The target is an FAD-binding oxidoreductase from Pseudomonadota, or possibly one domain of that protein.

Target sequence: MMMRILLAIGLAGFFVPSNANSLQKLAPFSTDGCSLFPNGTPEKPNLWLHCCKAHDLDYWQGGTRAQRLLSDLKLQQCVADTGQAEIAILMFNGVRVGGSPALPTPFRWGYGWPFSKKYGELTAIERYQIKQLFPAKYLVQ

The site combines a loop-rich stretch, from D32 to W48, with a helical surface from E86 to G98 and the nearby loop residue L103. The binder is a 64-residue minibinder with three helices.

Starting binder sequence: MSEELEREFEESFERFIEILLREESIDEVMAFLQRVADDPSAAGGPLLRRIARKMARRLRRRRR

Folding the sequences together gives this model.
């Protein structure tokens, strides 16, 4: 939905109240694969693309600081399972630094939510939104 | 993006290329870097394309 930011210019123009209310709205899931990093090797250009997409699904949902660490460790293991243990370590270190919810990027922890949402246990309402917007192809039995 | 975060990404990409060079020919890695540099649709955006061009130039000099 288009924002009406222009209408807010006249009063305290630095506020963007559309996402400042008590109920934060989850955006639909999207992924570009590995953010600012290749999806594979020259010979296998998508070798660990699936690892990055799974990691993005976790990052879209957000949650606690501990849950982010578990997600990053899953990324490392997934990439290592492709036979690329050194690259896996490199990618783990990269997301520890670049994935902080304090960084206003489209690939930050909790990127499905407004930037004001940092770390925290997902509430029942937030988990309901996640369930409603969860991409069908990731509901594998 | 902060200058510190960009530096971390550049350093990470440089280490990735050095890992590839241990198992891939320098010509293959250079071709890969050029493909990354030339693909406007790549997920890395302008930053990754700039870094890839820088690394490709550096490898060309090392081949001499």
């Amino acid at each position: 939905m288009m924002m009406r930011i222009l209408l807010a210019i006249g009063l305290a123009g630095f506020f963007v109240p559309s996402n400042a209310n008590s109920l934060q709205k989850l955006a639909p899931f999207s992924t570009d694969g590995c953010s600012l990093f290749p999806n594979g090797t020259p010979e296998k250009p998508n070798l660990w693309l699936h690892c990055c997409k799974a990691h993005d699904l976790d990052y879209w949902q957000g949650g606690t600081r501990a849950q982010r660490l578990l997600s990053d460790l899953k990324l490392q293991q997934c990439v290592a399972d492709t036979g690329q243990a050194e690259i896996a370590i490199l990618m783990f270190n990269g997301v520890r630094v670049g994935g902080s919810p304090a960084l206003p990027t489209p690939f930050r922890w909790g990127y499905g939510w407004p930037f004001s949402k940092k770390y925290g246990e997902l509430t029942a309402i937030e988990r309901y939104q996640i369930k409603q917007l969860f991409p069908a192809k990731y509901l594998v039995q | 993006m902060s200058e510190e975060l960009e530096r971390e990404f550049e350093e990470s990409f440089e280490r990735f290329i050095e890992i590839l060079l241990r198992e891939e020919s320098i010509d293959e890695v250079m071709a890969f870097l050029q493909r990354v540099a030339d693909d406007p649709s790549a997920a890395g955006g302008p930053l990754l394309r700039r870094i890839a061009r820088k690394m490709a130039r550096r490898l060309r000099r090392r081949r001499r």

All structures here are computed, so every effect on binding is a prediction rather than a measurement. Each variant changes the parent, meaning the best binder so far, and is compared with it.

## Variant 1: F32Y

The binder's F32 lies in helix 2. Its contacts are uncertain because the starting design cannot be placed reliably on the target. Does F32Y reduce the binder's predicted affinity?

Prediction: No, it raises it. Y32 rests against the target's P42. Tyrosine keeps an aromatic ring, a good partner for proline, and adds a hydroxyl that may suit the polar backbone of this loop. The variant becomes the parent.

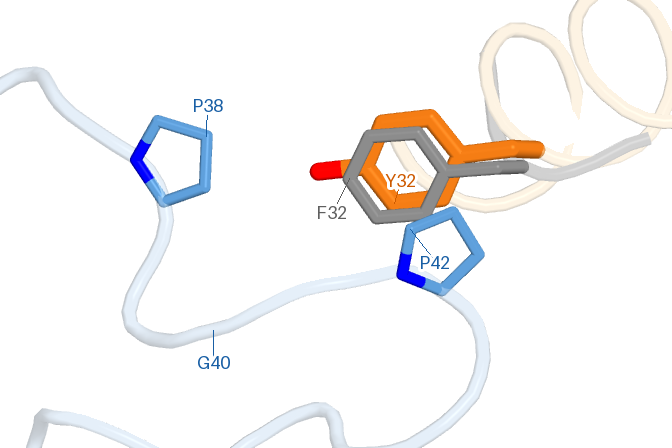
Close-up of F32Y, with the old side chain in gray, the new one in orange and the target's P38, G40 and P42 in blue. Here and below, any dashes link polar atoms that lie close in one sampled model; the description keeps to bonds found in a majority of the models.

## Variant 2: F16M/I19N/A43R

In binder helix 1, F16 nestles against the target's F37, P38, W48 and I87, while I19 lies against E86 and I87. The binder's loop residue A43 grazes the target's D32, C34 and L36. If F16M/I19N/A43R were adopted, would it be worth keeping for binding?

Prediction: No, binding declines sharply, and the binder no longer has a dependable position on the target. Losing the ring at 16 and putting a polar amide at 19 could both weaken hydrophobic contact, but the effects of the three changes cannot be separated.

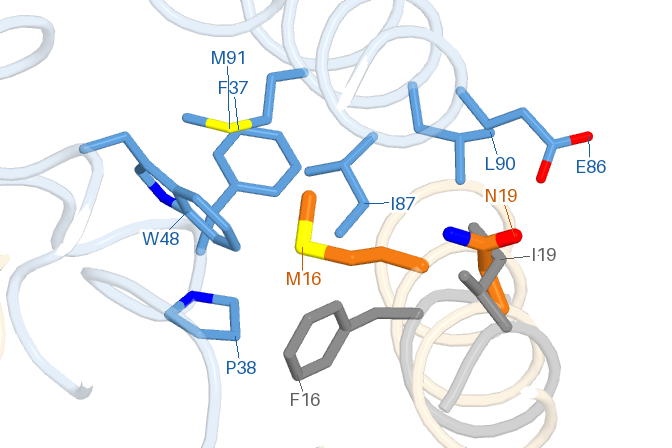
Close-up of F16M and I19N with the target's F37, P38, W48, E86 and I87.

## Variant 3: L5Q

Near the start of binder helix 1, L5 leans on the target's L103. Suppose you need a binder at least as good as the parent. Does L5Q clear that bar?

Prediction: No, it falls far short, and its placement becomes uncertain. Glutamine's polar amide is probably a poor substitute for a hydrophobic side chain beside the target's leucine.

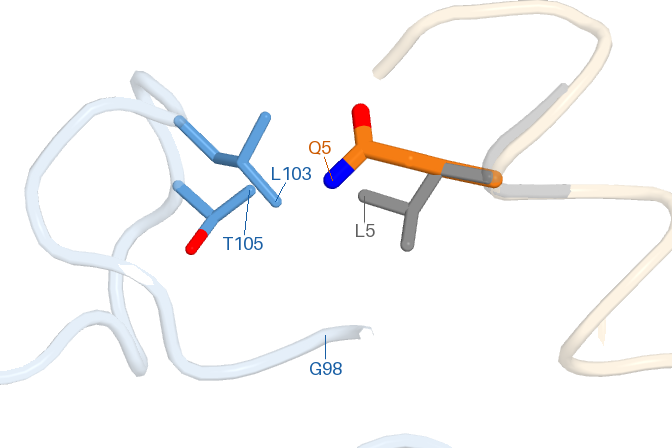
Close-up of L5Q with the target's G98, L103 and T105.

## Variant 4: F16I

Here the binder's F16, which touches the target's F37, P38, W48 and I87, is changed on its own. How should F16I be ranked against the parent in binding?

Prediction: Far below it, with no trustworthy bound arrangement. Isoleucine is hydrophobic too, so that property alone is not enough. This cluster of target rings and nonpolar side chains seems to need the reach and flat face of phenylalanine.

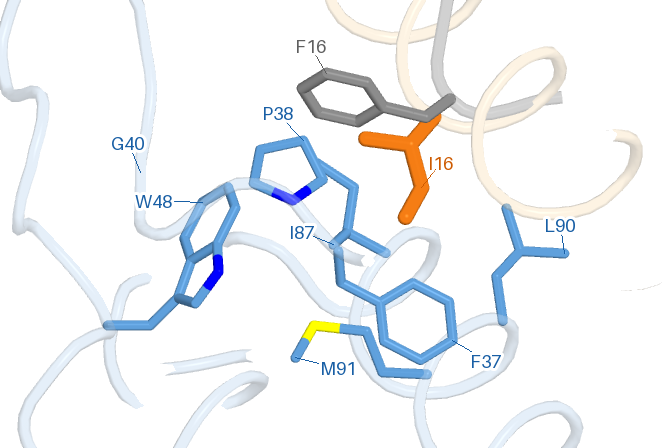
Close-up of F16I with the target's F37, P38, W48 and I87.

## Variant 5: E8A/F16L/A43E

The binder's E8, in helix 1, lies against the target's V97. F16 occupies the cluster around the target's F37 and W48, and A43 brushes the target's D32, C34 and L36. Does E8A/F16L/A43E reduce predicted affinity?

Prediction: Yes, greatly, and the binder's position is again unresolved. The result fits a need for an aromatic ring at 16, which methionine, isoleucine and leucine all lack. However, shortening residue 8 or placing a negative charge near the target's D32 could also contribute.

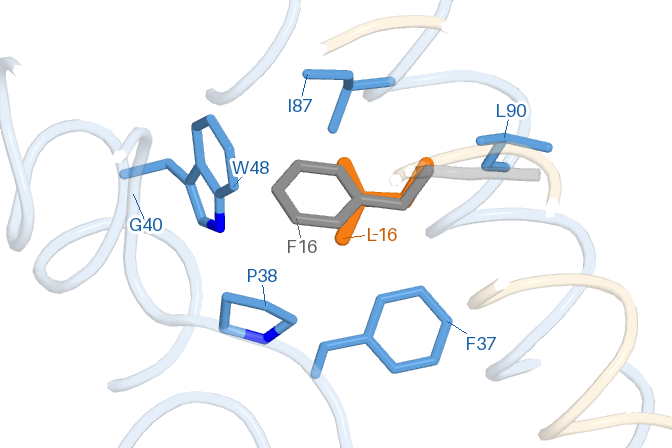
Close-up of F16L with the target's F37, P38, W48 and I87.

## Variant 6: R35H

R35, in binder helix 2, makes only light contact with the target's P42. Would R35H be worth keeping for binding?

Prediction: No, binding declines with it. H35 has no lasting contact with the target. Histidine is shorter and less flexible than arginine, so it probably cannot reach the loop.

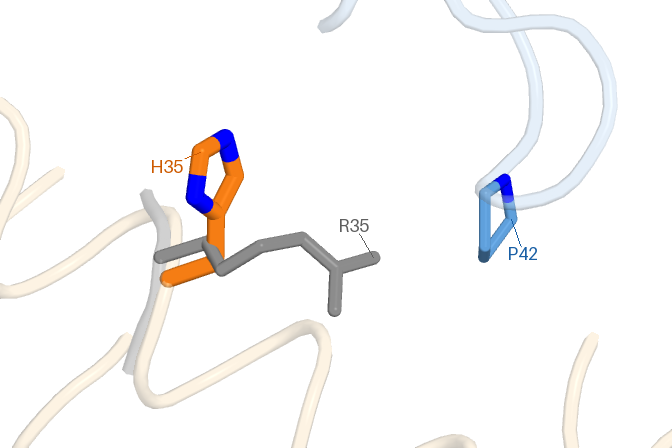
Close-up of R35H with the target's P42.

## Variant 7: L5G

This change removes the binder's L5 side chain, which meets the target's L103. Is L5G at least as good a binder as the parent?

Prediction: No, it is much worse, and it cannot be positioned with confidence. Glycine offers L103 no side chain and also tends to loosen helices. Together with L5Q, this suggests that the current parent depends on hydrophobic bulk at position 5.

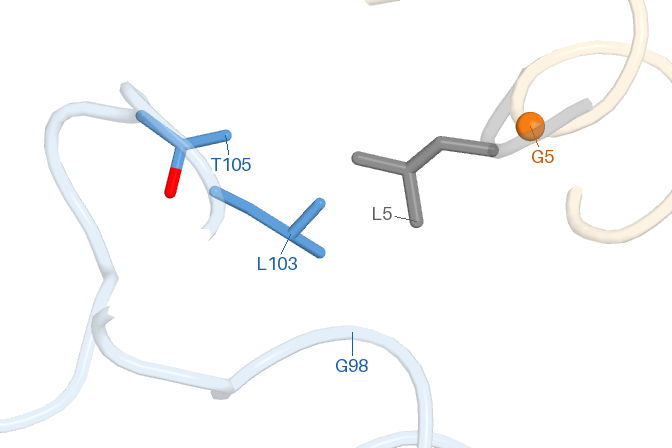
Close-up of L5G with the target's G98, L103 and T105.

## Variant 8: L47F

In binder helix 3, L47 sits against the target's L36. Where does L47F rank relative to the parent?

Prediction: Above it. F47 keeps the contact with L36, and the neighboring binder residue L48 now reaches the target's L36 and F37. The larger ring may seat helix 3 more snugly on this hydrophobic part of the loop. L47F is carried forward.

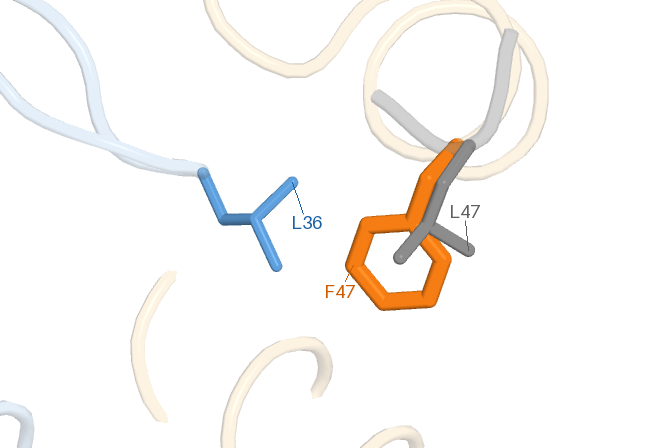
Close-up of L47F with the target's L36.

## Variant 9: G45R

The binder's G45 is a loop residue with no persistent target contact. Does G45R lower predicted affinity?

Prediction: No, it leaves it about as it is. R45 forms a hydrogen bond to the backbone of the target's F37, but the gain may be offset by the cost of ordering a long side chain and separating it from water. The parent keeps G45.

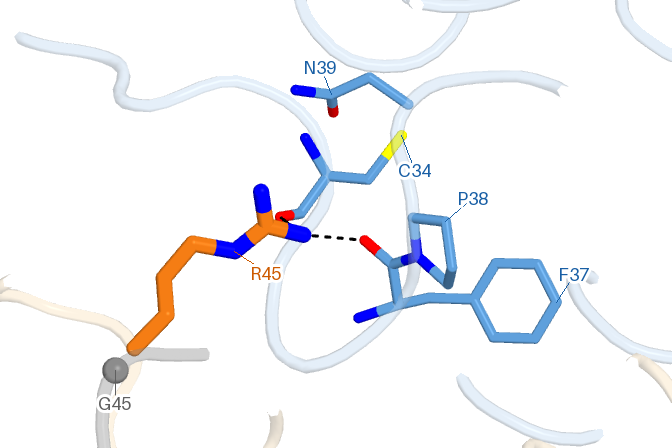
Close-up of G45R with the target's C34, F37, P38 and N39.

## Variant 10: S12I

S12, in binder helix 1, just reaches the target's F37 and L90. If S12I were adopted, would it be worth keeping?

Prediction: Yes, binding improves with it. I12 makes fuller contact with both residues, probably filling a hydrophobic space that the small, polar serine leaves open. Elsewhere, the binder's F9 gains contact with the target's G94, while L5 loses its contact with the target's L103. This variant is the new parent.

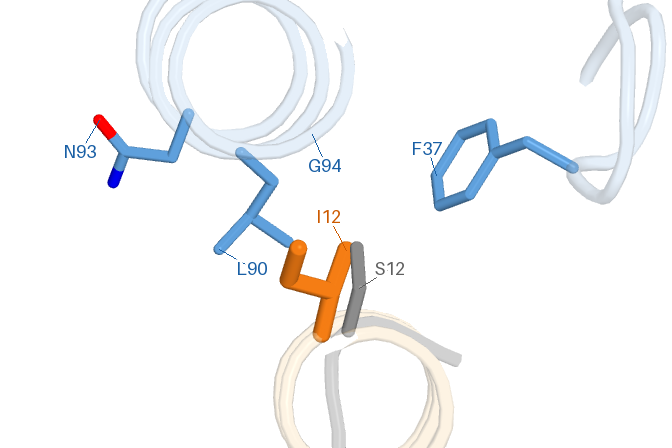
Close-up of S12I with the target's F37, L90, N93 and G94.

## Variant 11: E8F/G44S

The binder's E8 rests on the target's V97, and its loop residue G44 skims the target's L36. Does E8F/G44S bind at least as well as the parent?

Prediction: Yes, and it surpasses it. F8 covers the target's G94 as well as V97, while S44 makes no stable contact in this model. The binder's L5 shifts from the target's V97 back to L103. Glycine leaves an open patch on a helix where a ring can lie, which makes F8 a plausible contributor, though neither change is tested alone. Both are carried forward.

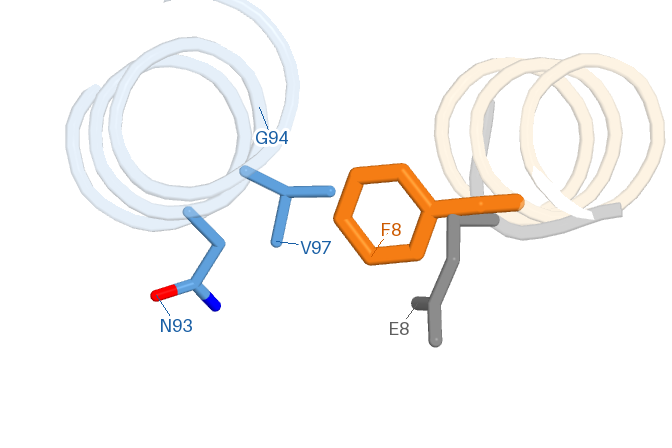
Close-up of E8F with the target's N93, G94 and V97.

## Variant 12: E24Y/M30I/A42Q

The binder's loop residue E24 sits close to another negative charge, the target's E43. Neither M30, in binder helix 2, nor A42, in a binder loop, touches the target consistently. How should E24Y/M30I/A42Q be ranked against the parent?

Prediction: Above it. Y24 lies against the target's P42 and E43, I30 still has no steady partner, and Q42 lightly touches the target's N39, P45 and N46. The binder's Y32 gains contact with the target's T41 and a hydrogen bond to the G40 backbone, while R35 bonds to the P42 backbone.

Replacing charge repulsion with ring contact is a likely benefit, but no single change can be given the credit. All three enter the parent.

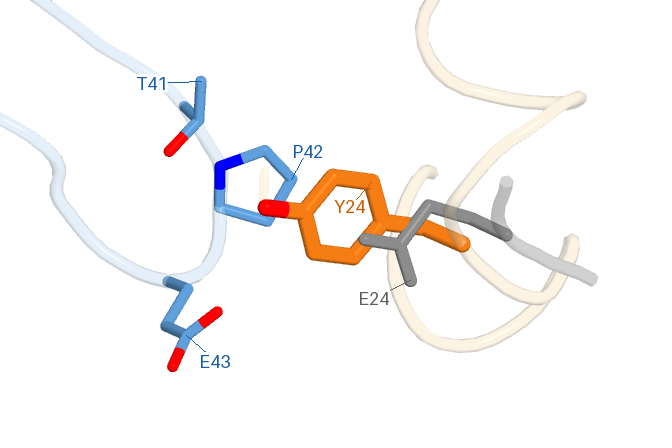
Close-up of E24Y with the target's T41, P42 and E43.

## Variant 13: F13Y/S41D/S44Y

F13, in binder helix 1, rests on the target's P38. In a binder loop, S41 grazes the target's N39, and S44 now donates or accepts a hydrogen bond at the target's C34 backbone. Does F13Y/S41D/S44Y reduce predicted affinity?

Prediction: Yes, it reduces it. Y13 stays on P38, and D41 has no regular partner. Y44 trades the C34 bond for contact with P38 and N39, including a hydrogen bond to the N39 backbone. Meanwhile, the binder's M1 leaves the target's L36, and R35 loses its bond to P42. These losses may outweigh the gains, although this variant cannot show which change causes them. The parent stays.

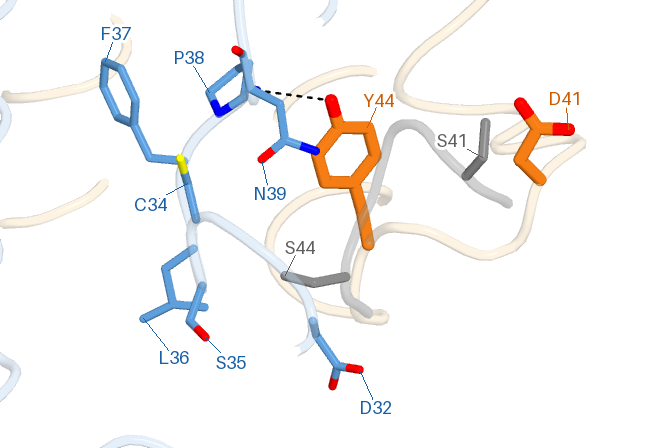
Close-up of S44Y and S41D with the target's C34, P38 and N39.

## Variant 14: L5Y

In the current parent, the binder's L5 has only slight contact with the target's V97 and L103. Would L5Y be worth keeping for binding?

Prediction: Not especially; binding barely changes. Y5 lies more fully against both residues, yet brings no clear gain. Unlike glutamine and glycine, tyrosine preserves a large nonpolar surface, which may be all this position needs, though those two were tested in an earlier parent. L5 is retained.

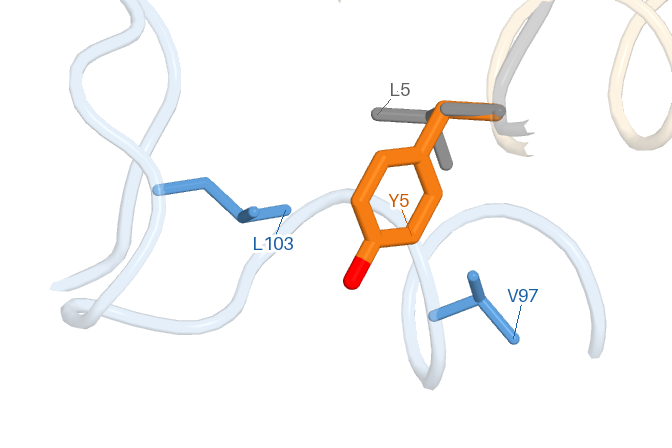
Close-up of L5Y with the target's V97 and L103.

## Variant 15: F13Y

The binder's F13, which lies on the target's P38, is now changed alone. Does F13Y at least match the parent?

Prediction: No, it falls short. Y13 slips off P38 and only brushes the target's L36 and F37. The binder's Y32 gains contact with P38, and its A43 backbone bonds to the target's N39. However, the binder's M1 loses L36, F16 loses F37, and R35 loses its bond to P42.

The M1 and R35 losses occur in both variants containing Y13, suggesting that the added hydroxyl disturbs how the binder sits on the loop. The parent keeps F13.

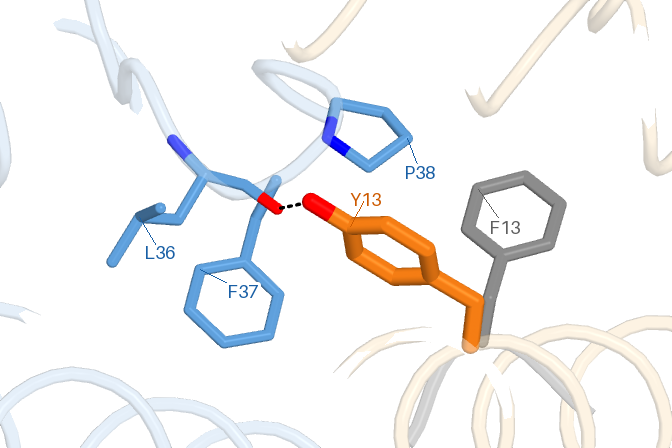
Close-up of F13Y with the target's L36, F37 and P38.

## Variant 16: Y24W

The binder's Y24 lies against the target's P42 and E43. How should Y24W be ranked against the parent?

Prediction: About level with it. W24 keeps both contacts and extends to the target's T41. Either ring seems adequate to cover this part of the loop, so Y24 stays.

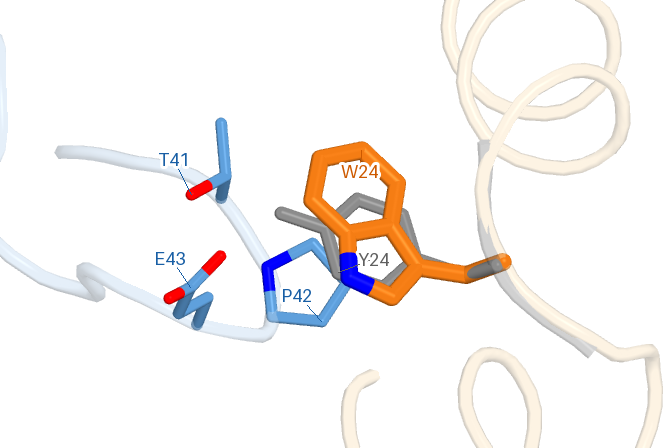
Close-up of Y24W with the target's T41, P42 and E43.

## What the predictions favor

The best design is variant 12, which differs from the start by E8F/S12I/E24Y/M30I/F32Y/A42Q/G44S/L47F. It is predicted to bind far better than the starting design, with a confidently modeled interface.

Final binder sequence: MSEELERFFEEIFERFIEILLREYSIDEVIAYLQRVADDPSQASGPFLRRIARKMARRLRRRRR

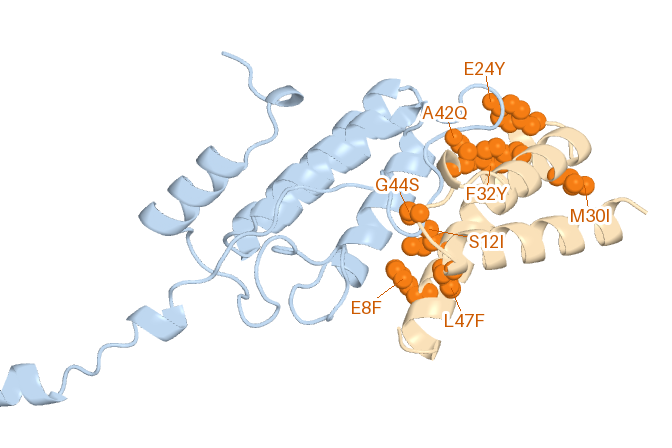
The whole final complex, with the target in pale blue, the binder in pale orange and the side chains that differ from the start as orange spheres.

The predictions favor a hydrophobic face on binder helix 1. Phenylalanine at 16 fits among the target's F37, P38, W48 and I87, with isoleucine at 12 against F37 and phenylalanine at 13 on P38. The rings of the binder's F8 and F9 cover the target helix around G94. The binder's I19 meets the target's E86, I87 and L90, and R22 forms a salt bridge with E86, though none of F8, F9, I19 or R22 is tested alone.

Along the target's loop, the models favor phenylalanine at binder position 47, which joins L48 against the target's L36. Around the target's P42, they favor tyrosine at 32, tyrosine or tryptophan at 24, and arginine at 35, with Y32 and R35 bonding to the target backbone.

The predictions argue against nonaromatic residues at binder position 16, glutamine or glycine at 5, tyrosine at 13 and histidine at 35. A negative charge facing the target's E43 is probably best avoided as well. Extra contact alone, as with G45R, L5Y and Y24W, does not ensure better predicted binding.